User: What is the target?

Model: It is a Paraburkholderia cytotoxin of the colicin E3/pyocin S6 family, possibly just one domain. All structures and binding changes discussed here are predicted, not measured.

User: The binder is an antibody Fv, and every chain is numbered sequentially.

Target: MATLNAGGNGGDGRQTNPSKADSPVWQGLNNAGKGIKTDGQLFYEWDYTHSDIEVYNKRGEHLGSMDPVTGQIYKPAVRGRTLNR

Starting design: VH: DVQLQESGPSLVKPSQTLSLTCSVTGDSVSSDIWSWIRKFPGNRLEYMGYVDIGGNAGYNPSLKSRISITRDTSKNQYYLDLNSVTTEDTATYYCANYLGEYWGQGTLVTVSA VL: DIVLTQSPATLSVTPGNSVSLSCRASQSISDNLHWYQQKSHESPRLLIKYASDLESGIPSRFRGRGRGTRFRLSINSVETEDFGMYFCQQGKGEIWTFGGGTKLEIK

Computed backbone of the complex, before any changes:
């Protein structure tokens, strides 16, 4: 029997992140080619390792990681991480 | 065509709060990480802190007890509040984005009785 | 804190000659080192990001290299518009820090 978890760090302190197909945040974004999505200002890449969304500016610089259910930025930017096109 | 412009007082008395505004045009304040940086007399630069696209701020530990960086997405501005200033806070204050691809022109703030 | 030490403090050069500026980090910062130029009465300008990546619009006579704790900025054939202050900045630590700067001046 699965248990519901309140939010938290480390993955097991919150609801299990959805797959890409089941992410309401991801599915609400527009295609920008090559598996990248956009909202017209920012660019988004799915992170299969953590099942979350990497957020980039229009220059391709990483701005943080986004919760695929709530849309909140919950991890800081990683310097040097760039959007591959 | 991204432009940043600092505004605020040029003179602040010791113990008061220094409040500055950065107005952003040509980009949305919600579309980047925005920073405050200051340059002291003698050409020393100090990174003060930032606000990210989620509205979360990070601060230089040396300033953490007295600094606040916030934003207002409806006005496309972000702000610096530095409490309890002393003459050591006399500097030129700059707003800039993430890696400093864009900078404001800078505003000199003098802290003097 | 990660301390960045820039040397020399002042470097005098005749236009047309080449120079190299040094930035040393107190601990390894991988390639998280950025270079800025600041001329009198101007705002800083990003030149090089991540040790070696030339920022768009910056002349190719600027070149950055280094990794770990030792970094250099080279300017091949210095031009008169290149005189001013040069700062390195590290972005590895939780708080970002700048070096003390190198002044590039006409000989």
């Amino acid at each position: 029997m699965a248990t519901l978890n309140a939010g938290g760090n480390g993955g097991d302190g919150r609801q299990t992140n959805p797959s890409k197909a089941d992410s309401p945040v991801w599915q609400g974004l527009n295609n920008a080619g090559k598996g990248i999505k956009t909202d017209g200002q920012l660019f988004y890449e799915w992170d299969y390792t953590h099942s979350d969304i990497e957020v980039y500016n229009k220059r391709g610089e990483h701005l943080g990681s986004m919760d695929p259910v709530t849309g909140q930025i919950y991890k800081p930017a990683v310097r040097g991480r760039t959007l591959n096109r | 065509d991204v432009q940043l412009q600092e505004s605020g007082p040029s003179l602040v008395k010791p113990s008061q709060t220094l409040s500055l505004t950065c107005s952003v045009t040509g980009d949305s304040v919600s579309s980047d990480i925005w920073s405050w940086i200051r340059k002291f007399p003698g050409n020393r630069l100090e990174y003060m802190g930032y606000v990210d696209i989620g509205g979360n701020a990070g601060y230089n530990p040396s300033l953490k007890s007295r600094i606040s960086i916030t934003r207002d997405t409806s006005k496309n501005q972000y702000y610096l509040d530095l409490n309890s200033v002393t003459t050591e806070d006399t500097a030129t204050y700059y707003c800039a984005n993430y890696l400093g691809e864009y900078w404001g022109q800078g505003t000199l703030v003098t802290v003097s009785a | 804190d990660i301390v960045l030490t820039q040397s020399p403090a002042t470097l005098s050069v005749t236009p047309g000659n080449s120079v190299s500026l040094s930035c040393r980090a107190s601990q390894s910062i991988s390639d998280n080192l950025h270079w800025y130029q600041q001329k009198s009465h101007e705002s800083p300008r990003l030149l090089i990001k991540y040790a070696s990546d030339l920022e768009s619009g910056i002349p190719s006579r600027f070149r950055g290299r280094g990794r770990g704790t030792r970094f250099r900025l080279s300017i091949n054939s210095v031009e008169t518009e290149d005189f001013g202050m040069y700062f390195c900045q590290q972005g590895k630590g939780e708080i970002w820090t700048f070096g003390g700067g190198t002044k590039l001046e006409i000989k």

Where is the site?

Model: It spans the target's strand residues Val55 and Leu63 and loops bearing Gln41, Arg59, Glu61, Ile73, Ala77, Arg79 and Gly80. Binder residues are marked heavy-chain or light-chain, and the others are the target's. Each design is compared with the incumbent, the best so far.

User: Does heavy-chain Ser31→Gly/light-chain Trp96→Gly disrupt association with the target?

Model: Yes, association is predicted to suffer. The serine hydrogen-bonds to Gln41 and the tryptophan lies against Arg79. Glycine has no side chain for either job, and no reliable complex emerges. Either edit could be responsible.

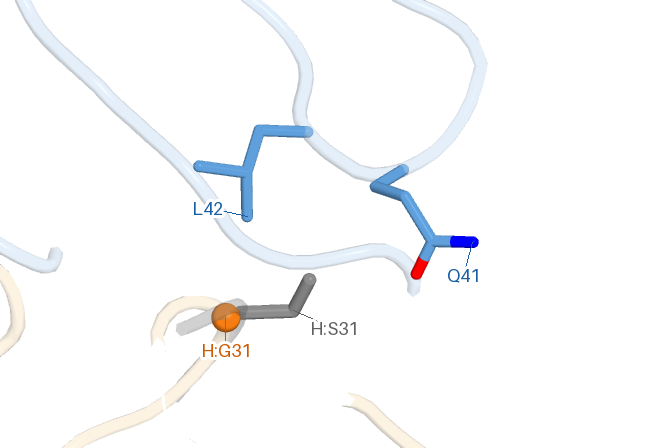
Heavy-chain Ser31→Gly is shown near Gln41 and Leu42, with old side chains gray, new ones orange and target residues blue in all close-ups. Throughout, dashed lines are the polar contacts of just the one model drawn; some don't hold up in repeat predictions, and the text doesn't count them.

User: Is light-chain Trp96→Val a gain or a loss for binding?

Model: A predicted loss, with the binding mode uncertain. Valine probably cannot replace the broad ring that this CDR-L3 position offers Arg79.

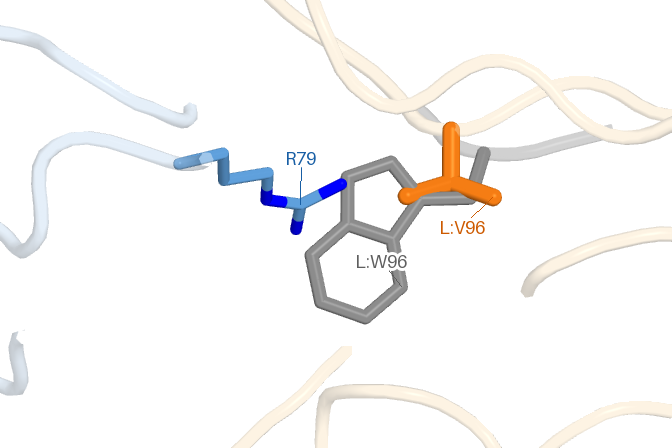
Light-chain Trp96→Val is shown with Arg79.

User: What does heavy-chain Ile53→Phe do to affinity?

Model: It lowers predicted affinity. This CDR-H2 isoleucine nestles against Val55, Leu63 and Ile73. Phenylalanine is also hydrophobic but yields no dependable placement, so its ring may be the wrong shape.

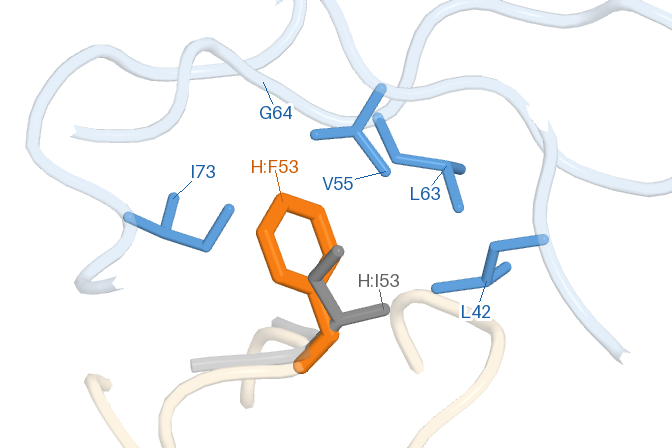
Heavy-chain Ile53→Phe is overlaid on the earlier pose near Val55, Leu63 and Ile73.

User: After heavy-chain Tyr98→Phe/light-chain Asn32→Thr, is binding more or less avid?

Model: Less avid, the prediction suggests. The tyrosine rests on Glu61 and Ala77, while the asparagine grazes Arg79. Losing the hydroxyl or the amide might matter, but the variant's geometry is too uncertain to say.

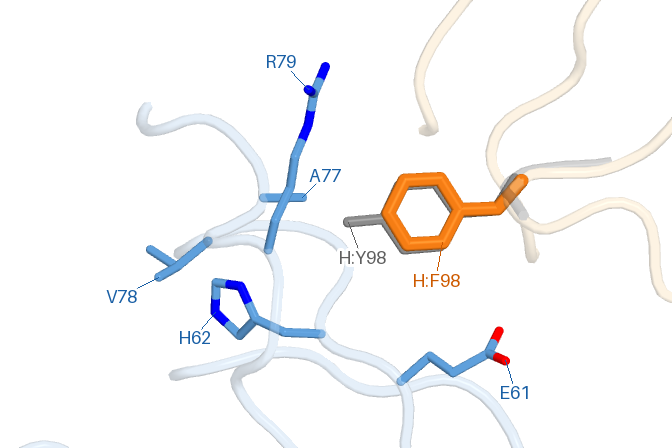
Heavy-chain Tyr98→Phe is shown near Glu61, Ala77 and Arg79.

User: Would light-chain His34→Tyr count as affinity-maturing?

Model: No, it erodes computed affinity. The CDR-L1 histidine hydrogen-bonds to Arg79. The longer tyrosine may overshoot that partner, and the model settles on no clear arrangement.

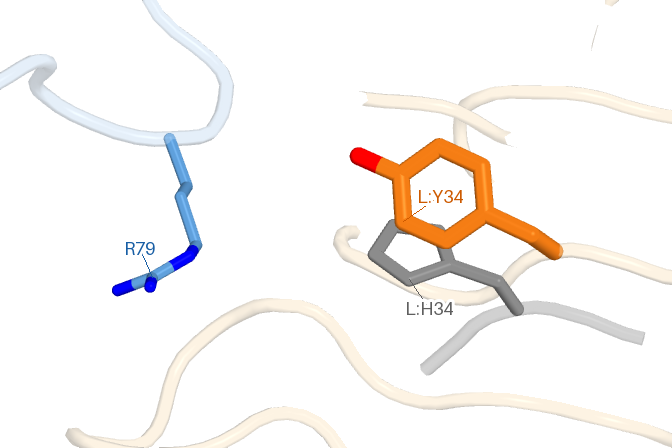
Light-chain His34→Tyr is shown with Arg79.

User: Does heavy-chain Ser31→Ala/light-chain Asp53→Glu disrupt association?

Model: No, predicted association is promoted, and this becomes the incumbent. Alanine trades the hydrogen bond to Gln41 for packing, while neither acid at light-chain position 53 steadily touches the target. Heavy-chain Leu99 gains contact with Glu61, and heavy-chain Tyr98 leaves Ala77. Neither edit can be credited alone.

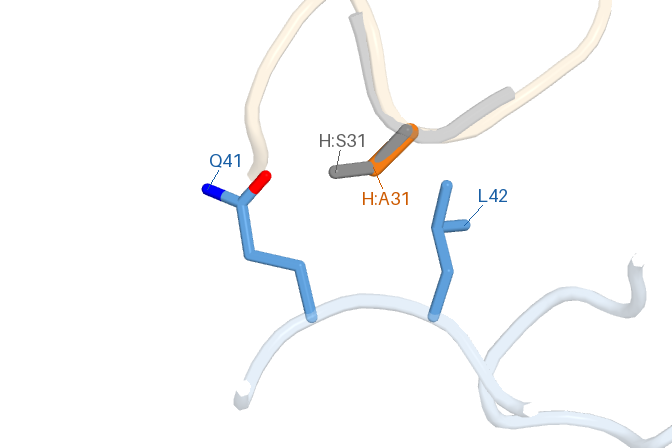
Heavy-chain Ser31→Ala is shown with Gln41 and Leu42.

User: Is heavy-chain Gly54→Thr a gain or a loss?

Model: A large predicted loss. The CDR-H2 glycine just brushes Ile73. Threonine's branched side chain may crowd that spot, though there is no trustworthy structure to confirm it.

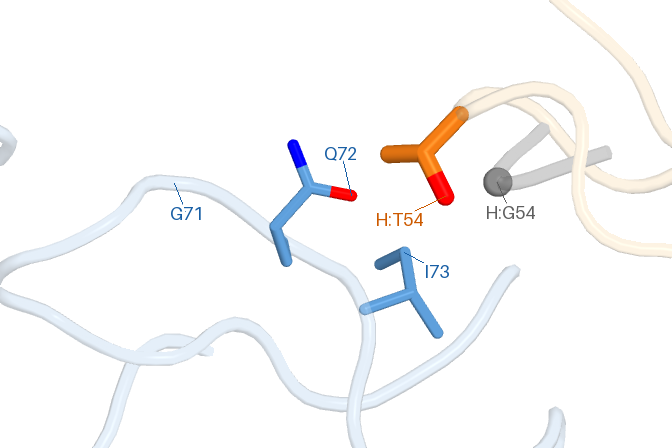
Heavy-chain Gly54→Thr is shown with Gly71, Gln72 and Ile73.

User: What does light-chain Glu55→Tyr do to affinity?

Model: It sharply lowers predicted affinity and leaves the docking unresolved. This CDR-L2 glutamate forms a salt bridge with Arg59, which a neutral, bulkier tyrosine cannot reproduce.

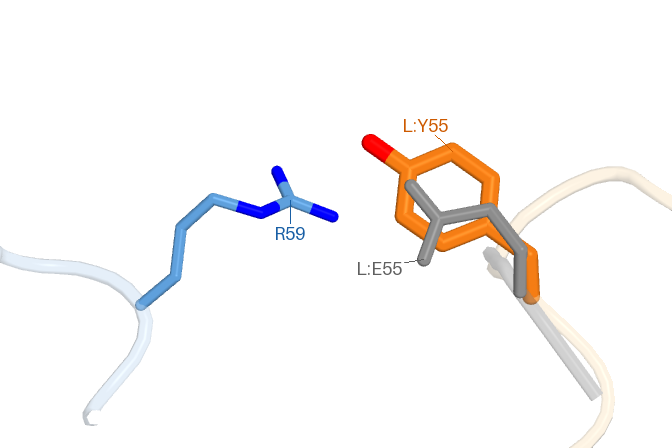
Light-chain Glu55→Tyr is overlaid on the earlier pose beside Arg59.

User: After heavy-chain Gly54→Arg/light-chain Gly91→Tyr, is binding more or less avid?

Model: Far less avid in the model, which finds no convincing fit. The glycines skim Ile73 and Arg79 respectively, so either large replacement could obstruct the approach.

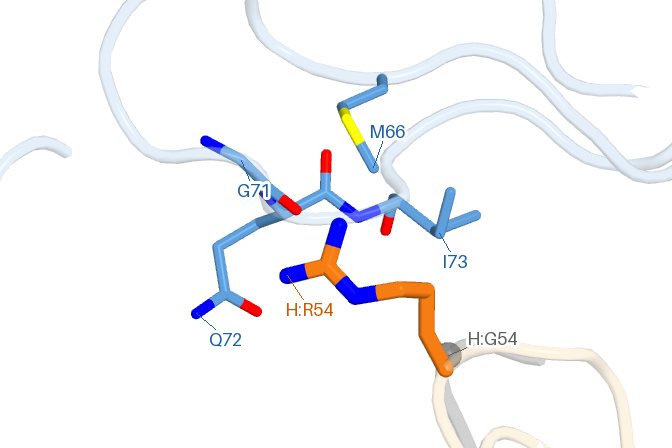
Heavy-chain Gly54→Arg is overlaid on the earlier pose near Met66, Gln72 and Ile73.

User: Would heavy-chain Glu101→Arg/light-chain Gly93→Asp mature affinity?

Model: No, predicted affinity erodes badly. The CDR-H3 glutamate packs against Arg59 and pairs with its charge, despite nearby Glu61, and the glycine grazes Arg79. Repulsion between the new arginine and Arg59 is plausible, but the complex is ill-defined and the aspartate may contribute.

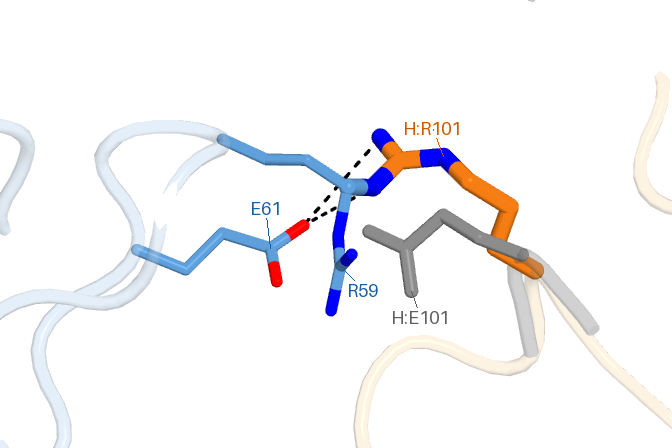
Heavy-chain Glu101→Arg is shown with Arg59 and Glu61.

User: Does heavy-chain Glu101→Asp/light-chain Glu55→Asp disrupt association?

Model: Yes, modelled association is disrupted, with no firm pose. Both glutamates form salt bridges with Arg59. Aspartate keeps the charge but is one carbon shorter, so reach may matter at one or both positions.

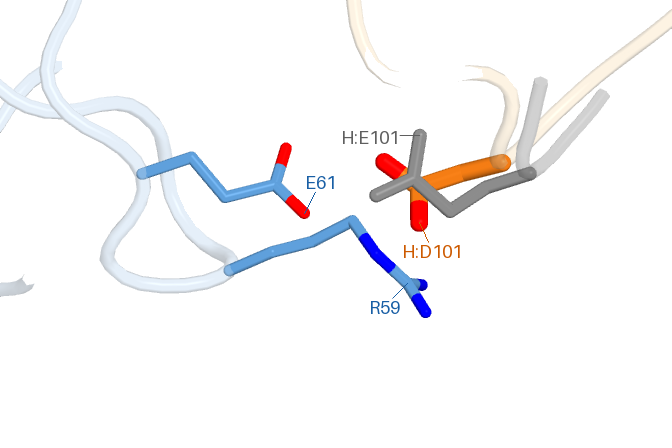
Heavy-chain Glu101→Asp is overlaid on the earlier pose with Arg59 and Glu61.

User: Is heavy-chain Tyr98→Arg a gain or a loss?

Model: A large computed loss. The tyrosine lies against Glu61. Arginine might seem a natural partner for that acid, yet no credible complex results, perhaps because the ring is gone and positive Arg79 is nearby.

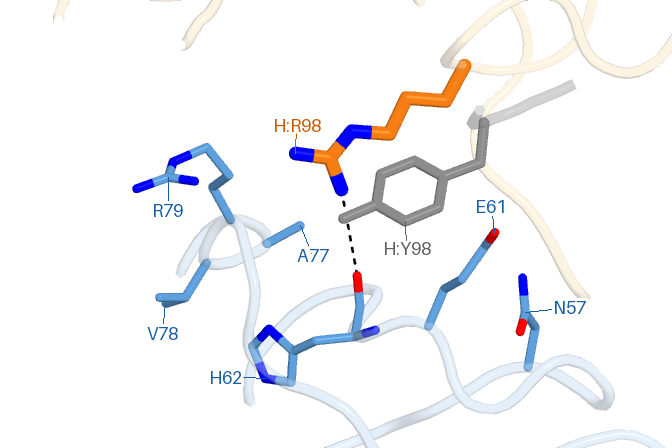
Heavy-chain Tyr98→Arg is shown near Glu61, Ala77 and Arg79.

User: What does heavy-chain Gly54→Ser do to affinity?

Model: It raises predicted affinity, giving a new incumbent. Where glycine hardly met Ile73, serine packs against Gln72 and Ile73 and hydrogen-bonds to the Ile73 backbone. It seems small enough to fit where threonine may not.

Heavy-chain Asp52 also gains contact with Ile73, and heavy-chain Asp32 picks up a salt bridge to Arg59. That arginine loses its bridge to light-chain Glu55, but also its unfavorable closeness to light-chain Lys49. Heavy-chain Ile53 leaves Leu63.

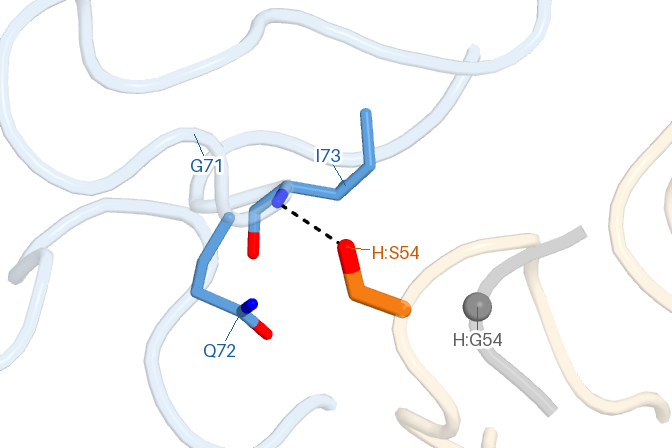
Heavy-chain Gly54→Ser is shown with Gly71, Gln72 and Ile73.

User: After heavy-chain Ser30→Leu, is binding more or less avid?

Model: Less avid, by prediction. The CDR-H1 serine lightly touches Gln41 and Leu42, whereas leucine only brushes Leu42. Heavy-chain Ala31 also loses its packing against Gln41, so the added bulk appears to cost contact.

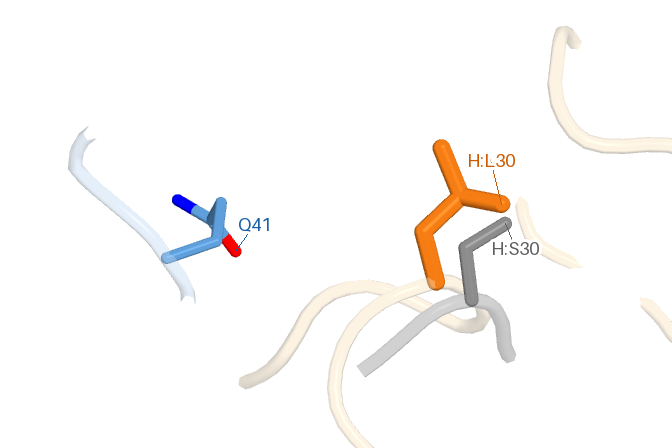
Heavy-chain Ser30→Leu is shown with Gln41.

User: Would heavy-chain Asp52→Phe be affinity-maturing?

Model: No, it severely erodes expected affinity, and the binder's position becomes doubtful. The aspartate sits against Ile73. A hydrophobic ring sounds suitable there, but may be too large.

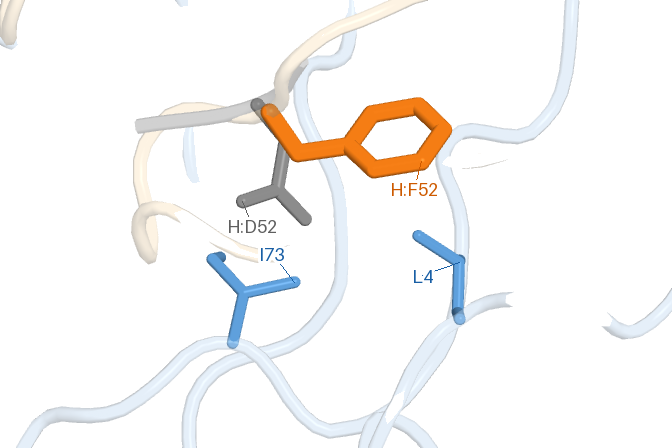
Heavy-chain Asp52→Phe is overlaid on the earlier pose with Leu4 and Ile73.

User: Does heavy-chain Ser28→Asn/light-chain Gly91→Ser disrupt association?

Model: Yes, strongly in the prediction, which gives no clear binding mode. The original residues make only glancing contact with Gln41 and Arg79 respectively, which does not explain so large a drop. Both designs replacing light-chain Gly91 fare badly, but each carries another edit.

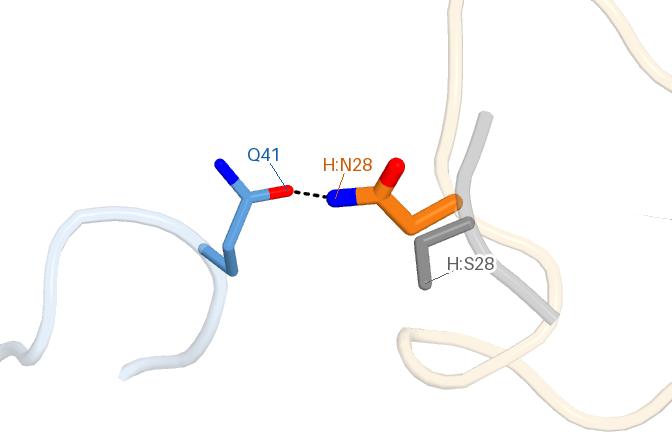
Heavy-chain Ser28→Asn is shown with Gln41.

User: Is heavy-chain Leu99→Tyr a gain or a loss?

Model: A large predicted gain, and it becomes the incumbent. The CDR-H3 leucine packs only against Glu61. Tyrosine reaches Glu61, His62 and Arg79, hydrogen-bonds to the His62 backbone, and uses its own backbone to bond with Arg79. A ring with a polar tip seems to suit this polar surface, outweighing the packing that heavy-chain Tyr98 and light-chain Trp96 lose with Arg79.

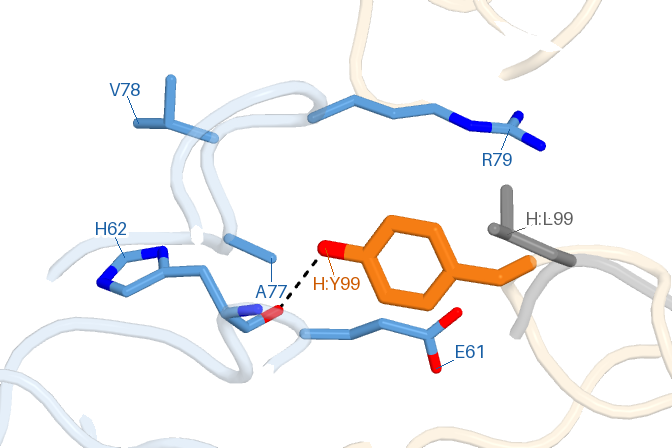
Heavy-chain Leu99→Tyr is shown near Glu61, His62 and Arg79.

User: What does heavy-chain Asp32→Glu do to affinity?

Model: Nothing meaningful; predicted affinity holds steady, and the incumbent stays. Both acids bridge to Arg59 and sit near the like-charged Glu61. Glutamate adds packing and a hydrogen bond with Asn57, and heavy-chain Tyr102 gains a hydrogen bond to Arg59, yet these bring no evident benefit.

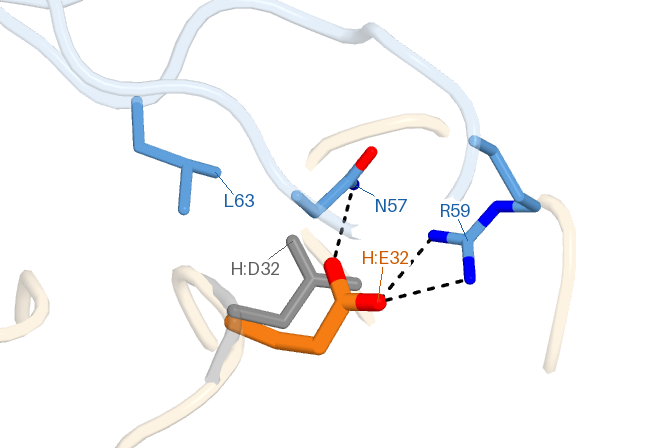
Heavy-chain Asp32→Glu is shown with Asn57, Arg59 and Leu63.

User: Which design is best overall?

Model: The one carrying heavy-chain Ser31→Ala/Gly54→Ser/Leu99→Tyr and light-chain Asp53→Glu. It is predicted to bind far better than the start, with a confidently modelled interface.

Final design: VH: DVQLQESGPSLVKPSQTLSLTCSVTGDSVSADIWSWIRKFPGNRLEYMGYVDISGNAGYNPSLKSRISITRDTSKNQYYLDLNSVTTEDTATYYCANYYGEYWGQGTLVTVSA VL: DIVLTQSPATLSVTPGNSVSLSCRASQSISDNLHWYQQKSHESPRLLIKYASELESGIPSRFRGRGRGTRFRLSINSVETEDFGMYFCQQGKGEIWTFGGGTKLEIK

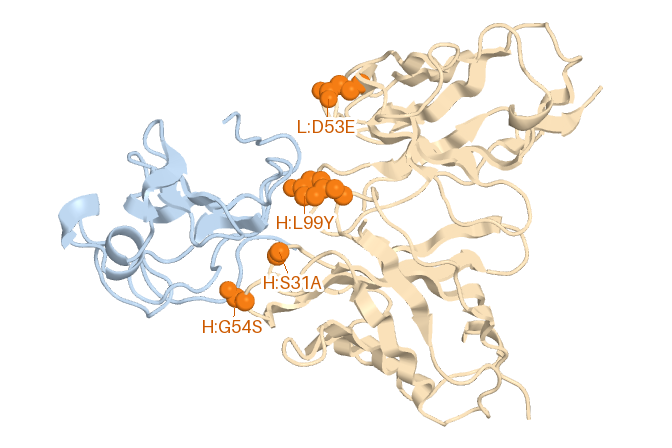
The whole final complex is shown with the target pale blue, the binder pale orange and side chains differing from the start as orange spheres.

User: What does this target want from a binder?

Model: The predictions favor tyrosine at heavy-chain position 99, spanning Glu61, His62 and Arg79. Around Arg79 and Gly80 they favor hydrogen bonds from light-chain Asn32, His34 and Tyr50. Arg59 is best met by acids: glutamate at heavy-chain position 101, and aspartate or glutamate at heavy-chain position 32.

At Ile73 they favor packing by heavy-chain Asp52 and Ile53, with small, polar heavy-chain Ser54 and nearby Asn56 bonding to the target's backbone. Heavy-chain Ile33 covers Leu63, and compact heavy-chain Ala31 meets Gln41.

They disfavor bulky rings at heavy-chain positions 52 and 53 or light-chain position 34, branched or long residues at heavy-chain position 54, leucine at heavy-chain position 30, and removing or shortening the glutamates near Arg59, though some of that evidence comes from paired edits. Heavy-chain Tyr98 and light-chain Trp96 are best kept, since every design replacing either is predicted to bind worse.